Client: My target is pyrimidine dimer DNA glycosylase: MRMWLVPPSHMCRKHLLGEHVELHMLLGTLKKGKSITGFLSGGLIDPCRMYKRHGELVREMERRGYAHNSPLTEEECTEALRDYDCSTAHIDINANALELRRRCRECARLIPPEAVQS

The starting minibinder is: HERVRLAALRLLADLFRYFYEKYGVTSGEQIIEAMNSFSDEEWEEFKNQFWERAGDDSPEVLRMFFELFEEELEEEEEELQ

A model of the two together, with the target as the first chain:
């Protein structure tokens, strides 16, 4: 499970749909009370941003005409996060953009060079 | 390590098996497309069956599983070149 937090318009179809799916799996993980320590310490997720990020992904999916049939509600996210602490979450968005460019040729074409400058 | 990687590979194979048996799909892209089209009922069924099998609680195994799945999806993209 990984939240890229890169602007959704900069992500190829596979990574856009992939993050959307992985947010639904993140919600399921939280609802089951599973440990997310490895994802937090690895800088992979910020669960408190899950609802907002899902909305950003869905807006871009709608703009591209991609199907999505499962809502992710704010109430569900709030309830699932009740016993979790996000204070240690940290995602380096610039590093994520660099990684997407490195691993994915399509994302490398979509992510402008100025988006990865630091 | 090798034991973590082996457990993650078994979990990845179980994911592909679930989608092949249930939906007749065989690629990571097809799996992602199917999941993005899931109804609430389909999501609940998948979560119950998949998380029951992934109930081994090693955060490292689960993290490796997602990395392997993403690599599989990216390899399929390269084949389209």
């Amino acid at each position: 499970m990984r939240m890229w937090l890169v602007p959704p318009s900069h992500m190829c179809r596979k990574h856009l749909l992939g993050e959307h799916v992985e947010l639904h799996m993140l919600l399921g993980t939280l609802k089951k009370g599973k440990s997310i320590t490895g994802f937090l310490s690895g800088g992979l997720i910020d669960p408190c941003r899950m609802y907002k990020r899902h909305g950003e992904l869905v807006r871009e999916m709608e703009r591209r005409g991609y199907a999505h049939n499962s809502p992710l509600t704010e109430e569900e996210c709030t309830e699932a996060l009740r016993d979790y602490d996000c204070s240690t979450a940290h995602i380096d968005i610039n590093a994520n953009a660099l990684e997407l460019r490195r691993r994915c040729r399509e994302c490398a074409r979509l992510i402008p060079p100025e988006a990865v400058q630091s | 390590h090798e034991r973590v990687r082996l457990a993650a590979l078994r979990l990845l194979a179980d994911l592909f098996r679930y989608f092949y048996e249930k939906y007749g799909v065989t690629s990571g892209e097809q799996i992602i497309e199917a999941m993005n089209s899931f109804s609430d009922e389909e999501w609940e069924e998948f979560k119950n069956q998949f998380w029951e099998r992934a109930g081994d609680d090693s955060p490292e195994v689960l993290r490796m599983f997602f990395e392997l799945f993403e690599e599989e999806l990216e390899e399929e993209e390269e084949e389209l070149q």

Where do they meet?

Consultant: Three binder helices lie against a largely helical face of the target. The binder's Ile32, Met35, Phe46 and Phe66 cover a hydrophobic patch that includes target Leu17, Val21, Met25 and Phe39, with charged residues alongside. All structures and outcomes here are computed rather than measured, with each mutation's effect deduced from how a model rates the interface.

Client: What happens with F38Y, N48D and L62R?

Consultant: That mutant scores far below the starting design, with no reliable pose. Binder Leu62 originally rests against target Phe39, where a charged arginine may fit poorly, but any of the three mutations could be responsible.

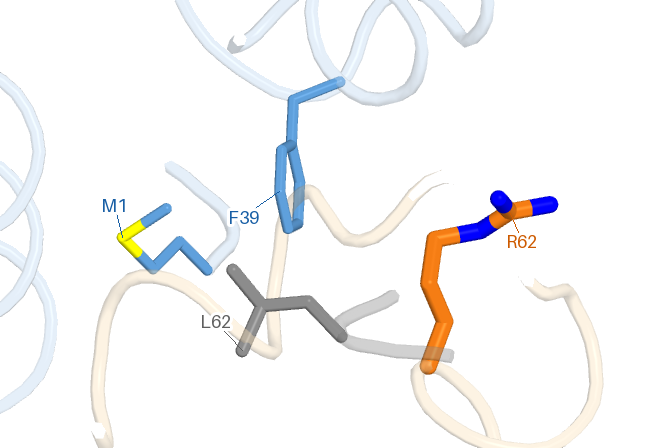
L62R overlaid on the starting pose near target Met1 and Phe39, with the old side chain gray, the new one orange and target residues blue. These views use one predicted model apiece and draw its polar contacts as dashes; the text follows the consensus of the predictions, so the two can differ.

Client: And S39P, F66L and E76Q?

Consultant: Predicted binding is much weaker, and the placement is uncertain. Binder Phe66 spans target Met1, Glu22, Met25 and Phe39, while the other two positions contribute little contact. Leucine may underfill that space, though proline could also distort the binder's loop.

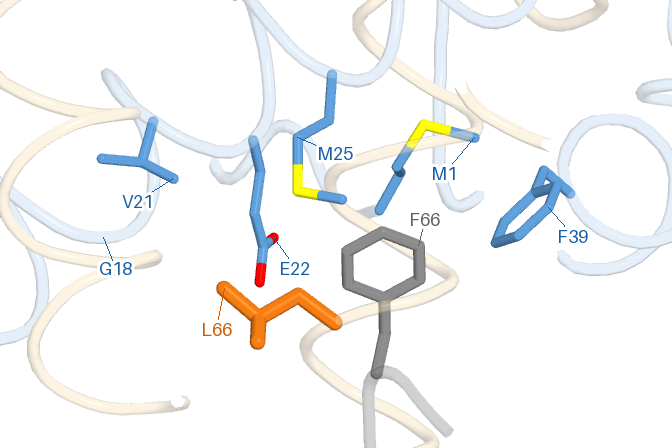
F66L overlaid on the starting pose, with target Met1, Glu22, Met25 and Phe39.

Client: How about F38Y, D40N and E77D?

Consultant: This scores far below the start, without a dependable pose. Binder Phe38 hydrogen-bonds to target Ser70 through its backbone, which tyrosine could also do. Binder Asp40 only grazes the target, and position 77 stays acidic, so the contacts don't explain the drop.

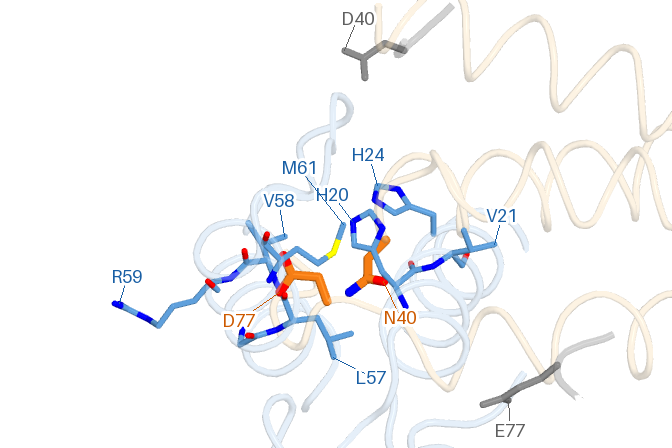
E77D and D40N overlaid on the starting pose, with target residues including His20, Val21 and His24.

Client: What do S39D, D57S and E70D do?

Consultant: They weaken predicted binding and leave the pose in doubt. Binder Glu70 forms a salt bridge with target Arg103 but lies near the like-charged target Glu22. The shorter aspartate might lose the bridge while keeping the repulsion, though it isn't tested alone.

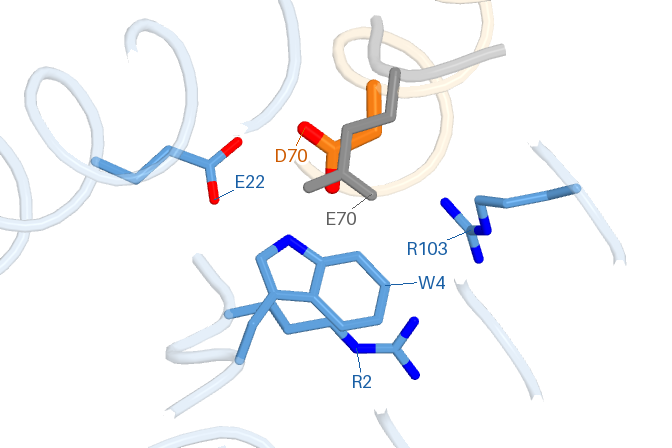
E70D beside target Arg2, Trp4, Glu22 and Arg103.

Client: What about E33Q, F38L and Q81S?

Consultant: The mutant falls far below the start and has no trustworthy placement. Neutral glutamine cannot keep binder Glu33's salt bridge to target Arg13. Replacing the ring of binder Phe38 may matter too, whereas binder Gln81 has no stable contact to lose.

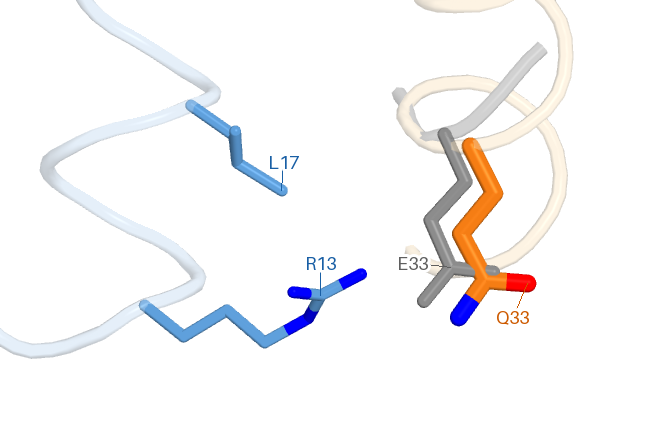
E33Q overlaid on the starting pose, near target Arg13 and Leu17.

Client: And F46L, L62E and R63E?

Consultant: Predicted binding is far weaker, with no settled pose. The original binder residues touch target Met25, Phe39 and Leu44, respectively. Shrinking one and making two acidic plausibly spoils that hydrophobic packing.

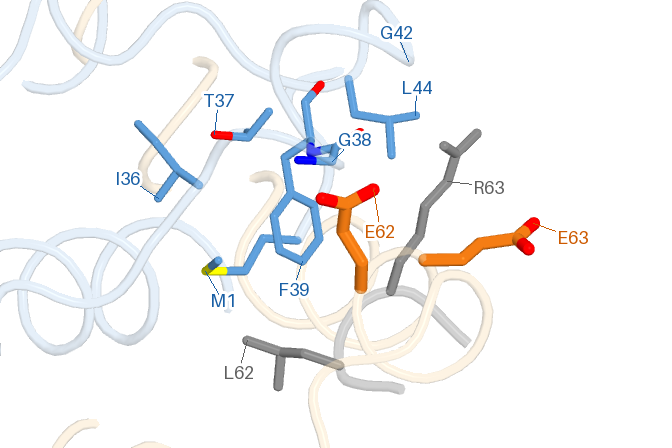
L62E and R63E overlaid on the starting pose, near target Gly38, Phe39 and Leu44.

Client: What does E70R do?

Consultant: It scores above the start and becomes the current lead. Binder Arg70 forms a salt bridge with target Glu22 and packs against target Arg2. It gives up the bridge to target Arg103, now a like-charged neighbor, so pairing with Glu22 appears to be worth more.

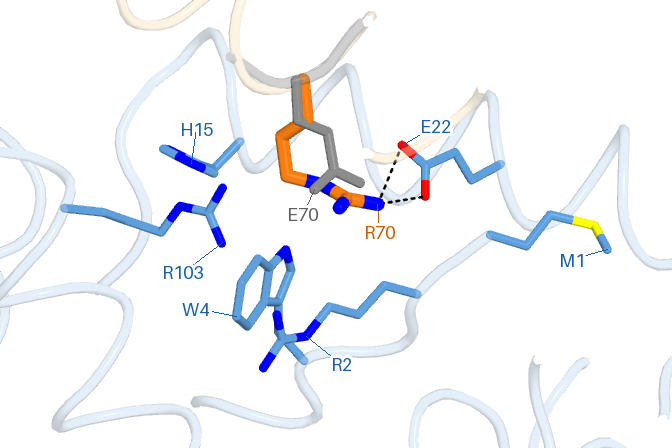
E70R among target Arg2, Glu22 and Arg103.

Client: What if N36S, S37A and R63V are added?

Consultant: Predicted binding is stronger, and all three carry forward. Binder Val63 sits against target Gly38 and Phe39, where arginine touches Phe39 and Leu44; a compact hydrophobic group may suit that surface. Binder Ala37 keeps the backbone hydrogen bond to target Asn69. Binder Ser36 loses asparagine's hydrogen bonds to target Leu17 and His20, so those look dispensable. No single mutation can take the credit.

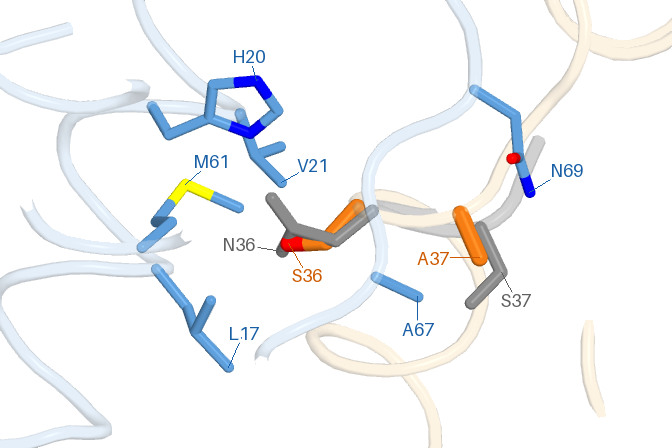
N36S and S37A near target Leu17, His20, Val21 and Asn69.

Client: How does F66H fare?

Consultant: It scores far below the current lead, and no convincing pose emerges. Histidine keeps a ring but is smaller and more polar, probably a poor partner for target Met1, Met25 and Phe39. Here the loss traces to binder position 66 alone.

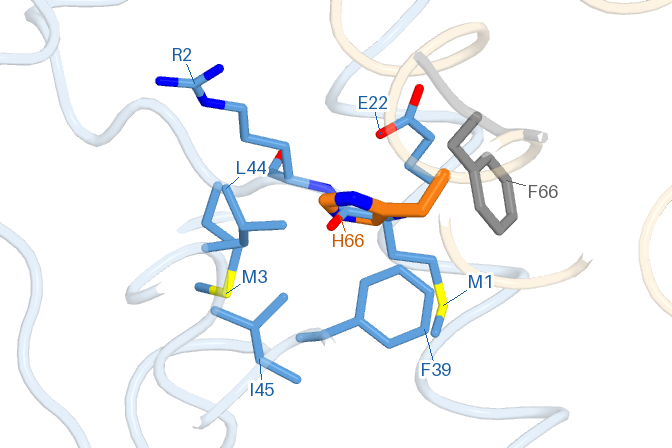
F66H overlaid on the lead's pose, near target Met1, Glu22 and Phe39.

Client: And F66M with E71D and L73H?

Consultant: Predicted binding weakens sharply, leaving the pose unresolved. Methionine is hydrophobic but lacks binder Phe66's broad, flat face. Binder Glu71 only brushes target Arg103, and binder Leu73 bonds to target Lys14 through its backbone, so position 66 is the likeliest cause.

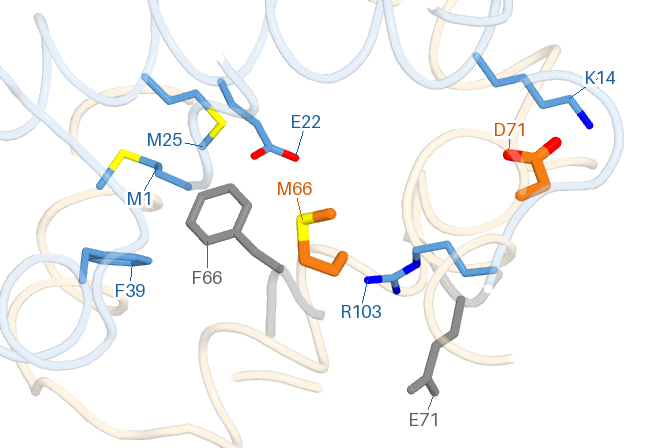
F66M and E71D overlaid on the lead's pose, with target Met25, Phe39 and Arg103.

Client: What about F38Q, F66Y and E74R?

Consultant: That combination lands far below the current lead, with no reliable placement. Tyrosine adds a hydroxyl to a largely hydrophobic contact, and arginine replaces binder Glu74's salt bridge to target Arg103 with a like charge. The binder's loop also loses Phe38's ring, so the causes can't be separated.

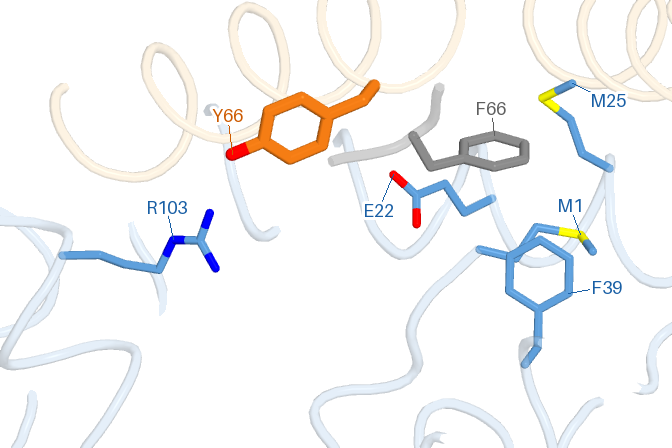
F66Y overlaid on the lead's pose, with target Met1, Glu22, Met25 and Phe39.

Client: How do E29Q, D40T and W51K come out?

Consultant: Predicted binding is much weaker, and the pose is unclear. In the lead, binder Glu29 touches target Lys14, Asp40 hydrogen-bonds to target Ser70, and Trp51 covers target Met25. Lysine would trade that large ring for a positive charge near target Lys32 and Lys34, one plausible cost among three.

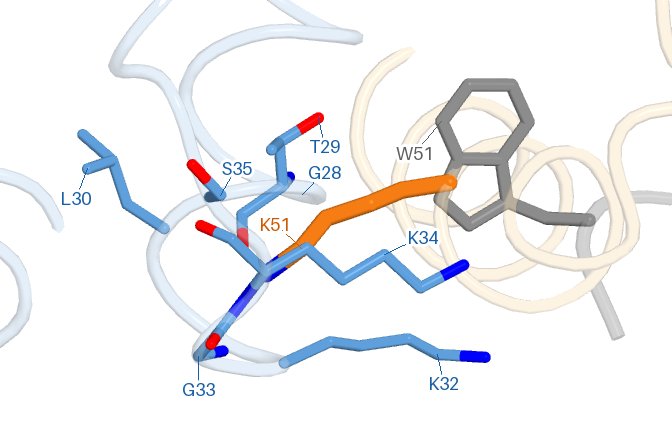
W51K overlaid on the lead's pose, near target Thr29, Lys32 and Lys34.

Client: And W51Y, L62V and E74V?

Consultant: The mutant scores about level with the current lead and isn't kept. Binder Tyr51 still covers target Met25 and hydrogen-bonds to target Thr29, while binder Val62 still reaches target Phe39. Binder Val74 loses glutamate's bonds to target His15 and Arg103, so gains and losses may cancel.

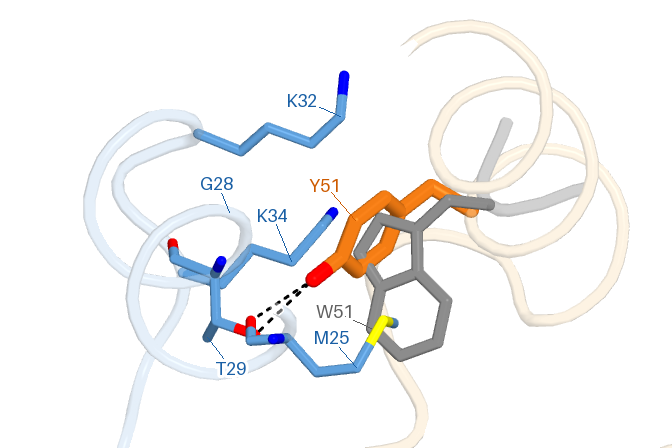
W51Y with target Met25, Gly28, Thr29, Lys32 and Lys34.

Client: What comes of S39T, E52S and P59S?

Consultant: This mutant scores above the current lead and replaces it. Binder Ser59 hydrogen-bonds to the backbone of target Gly38, which proline only skims. That may outweigh losing binder Glu52's salt bridge to target Lys32, though neither change is isolated. Binder Thr39 stays peripheral.

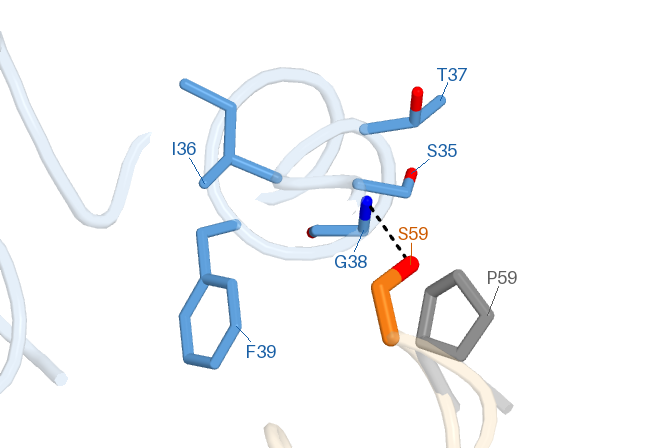
P59S beside target Ser35, Gly38 and Phe39.

Client: How about I32T, D56Q and S59V?

Consultant: Predicted binding is far weaker, with no credible pose. Valine lacks the hydroxyl that binder Ser59 can offer target Gly38, and threonine is smaller and more polar than binder Ile32, which packs against target Lys14 and Leu17. Either could matter; binder Asp56 makes little contact.

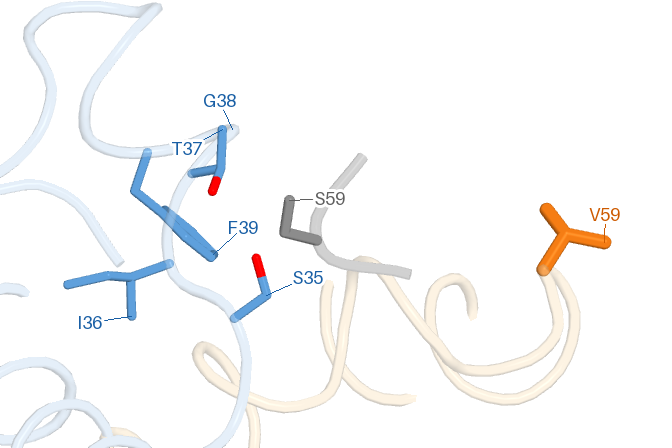
S59V overlaid on the lead's pose, near target Ser35, Gly38 and Phe39.

Client: What does F66H do in this background?

Consultant: It again scores far below the current lead, without a dependable pose. The intervening mutations apparently don't relieve the need for a nonpolar ring against target Met25 and Phe39.

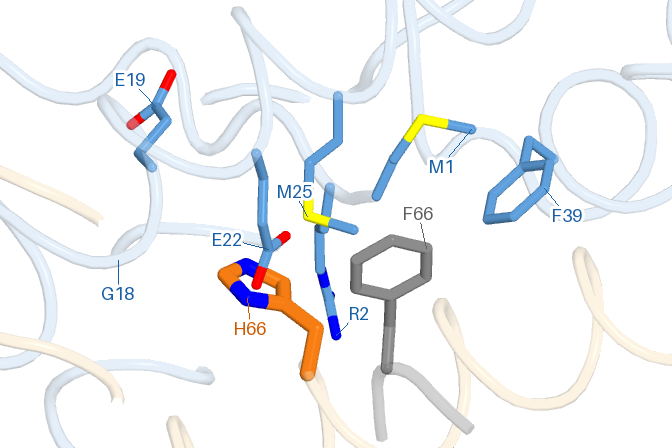
F66H overlaid on the lead's pose, with target Met1, Glu22, Met25 and Phe39.

Client: And E42Q?

Consultant: Predicted binding is essentially unchanged, so the current lead stays. Neither glutamate nor glutamine at binder position 42 makes lasting contact with the target, which probably explains why its charge matters little.

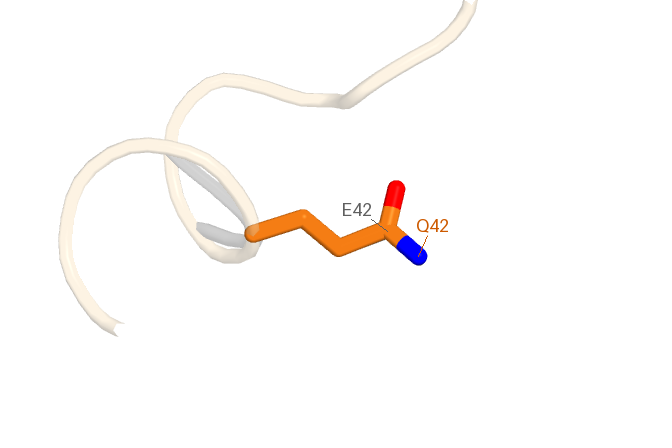
E42Q, with no target residue close enough to be drawn.

Client: What about K47N, E71Q and E77A?

Consultant: The mutant scores above the current lead, and all three are kept. Binder Ala77 packs against target Lys14, which glutamate only grazes, while binder Asn47 and Gln71 touch the target lightly, like their predecessors. Closer packing may help, but these small shifts don't fully explain the gain.

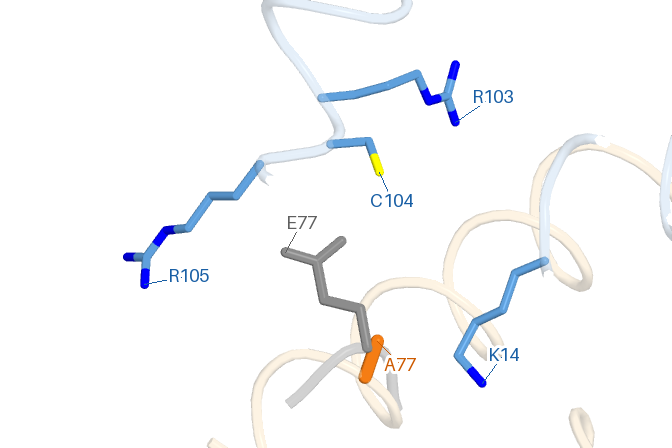
E77A near target Lys14, Arg103 and Arg105.

Client: Which design comes out best overall?

Consultant: That last mutant, which scores far above the start and has a confidently predicted interface. It carries N36S, S37A, S39T, K47N, E52S, P59S, R63V, E70R, E71Q and E77A.

Its sequence is: HERVRLAALRLLADLFRYFYEKYGVTSGEQIIEAMSAFTDEEWEEFNNQFWSRAGDDSSEVLVMFFELFRQELEEEAEELQ

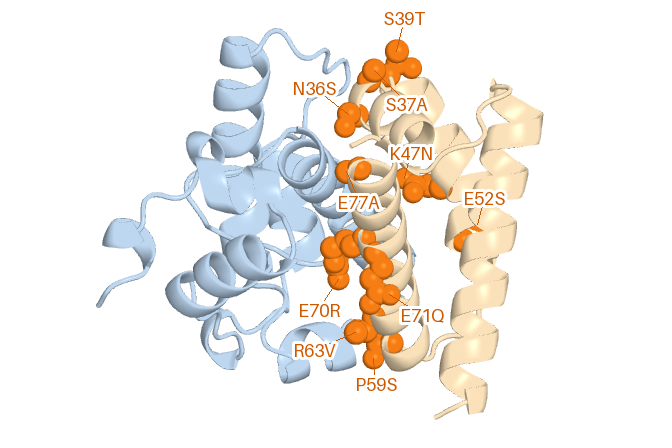
The final complex, with the target pale blue, the binder pale orange and side chains that differ from the start as orange spheres.

Client: So what does this target want from a binder?

Consultant: The predictions favor hydrophobic cover over target Val21, Met25 and Phe39, supplied by binder Ile32, Met35, Trp43, Phe46, Leu62, Val63 and Phe66. The clearest preferences, from single mutations, are phenylalanine over histidine at 66 and arginine at 70, facing target Glu22.

Evidence from combined mutations is softer. It favors an aromatic residue at binder position 51, serine at 59 to bond with target Gly38, and small side chains at 36, 37 and 77. The best design also keeps binder Phe38 against target Ser70, and Glu33 and Glu74 paired with target Arg13 and Arg103, although valine at 74 is tolerated in one combination.

The predictions argue against an acid at binder position 70, charged residues at 62, lysine at 51, and replacing Phe38 or Phe66, since every mutant that changes either ring scores far lower.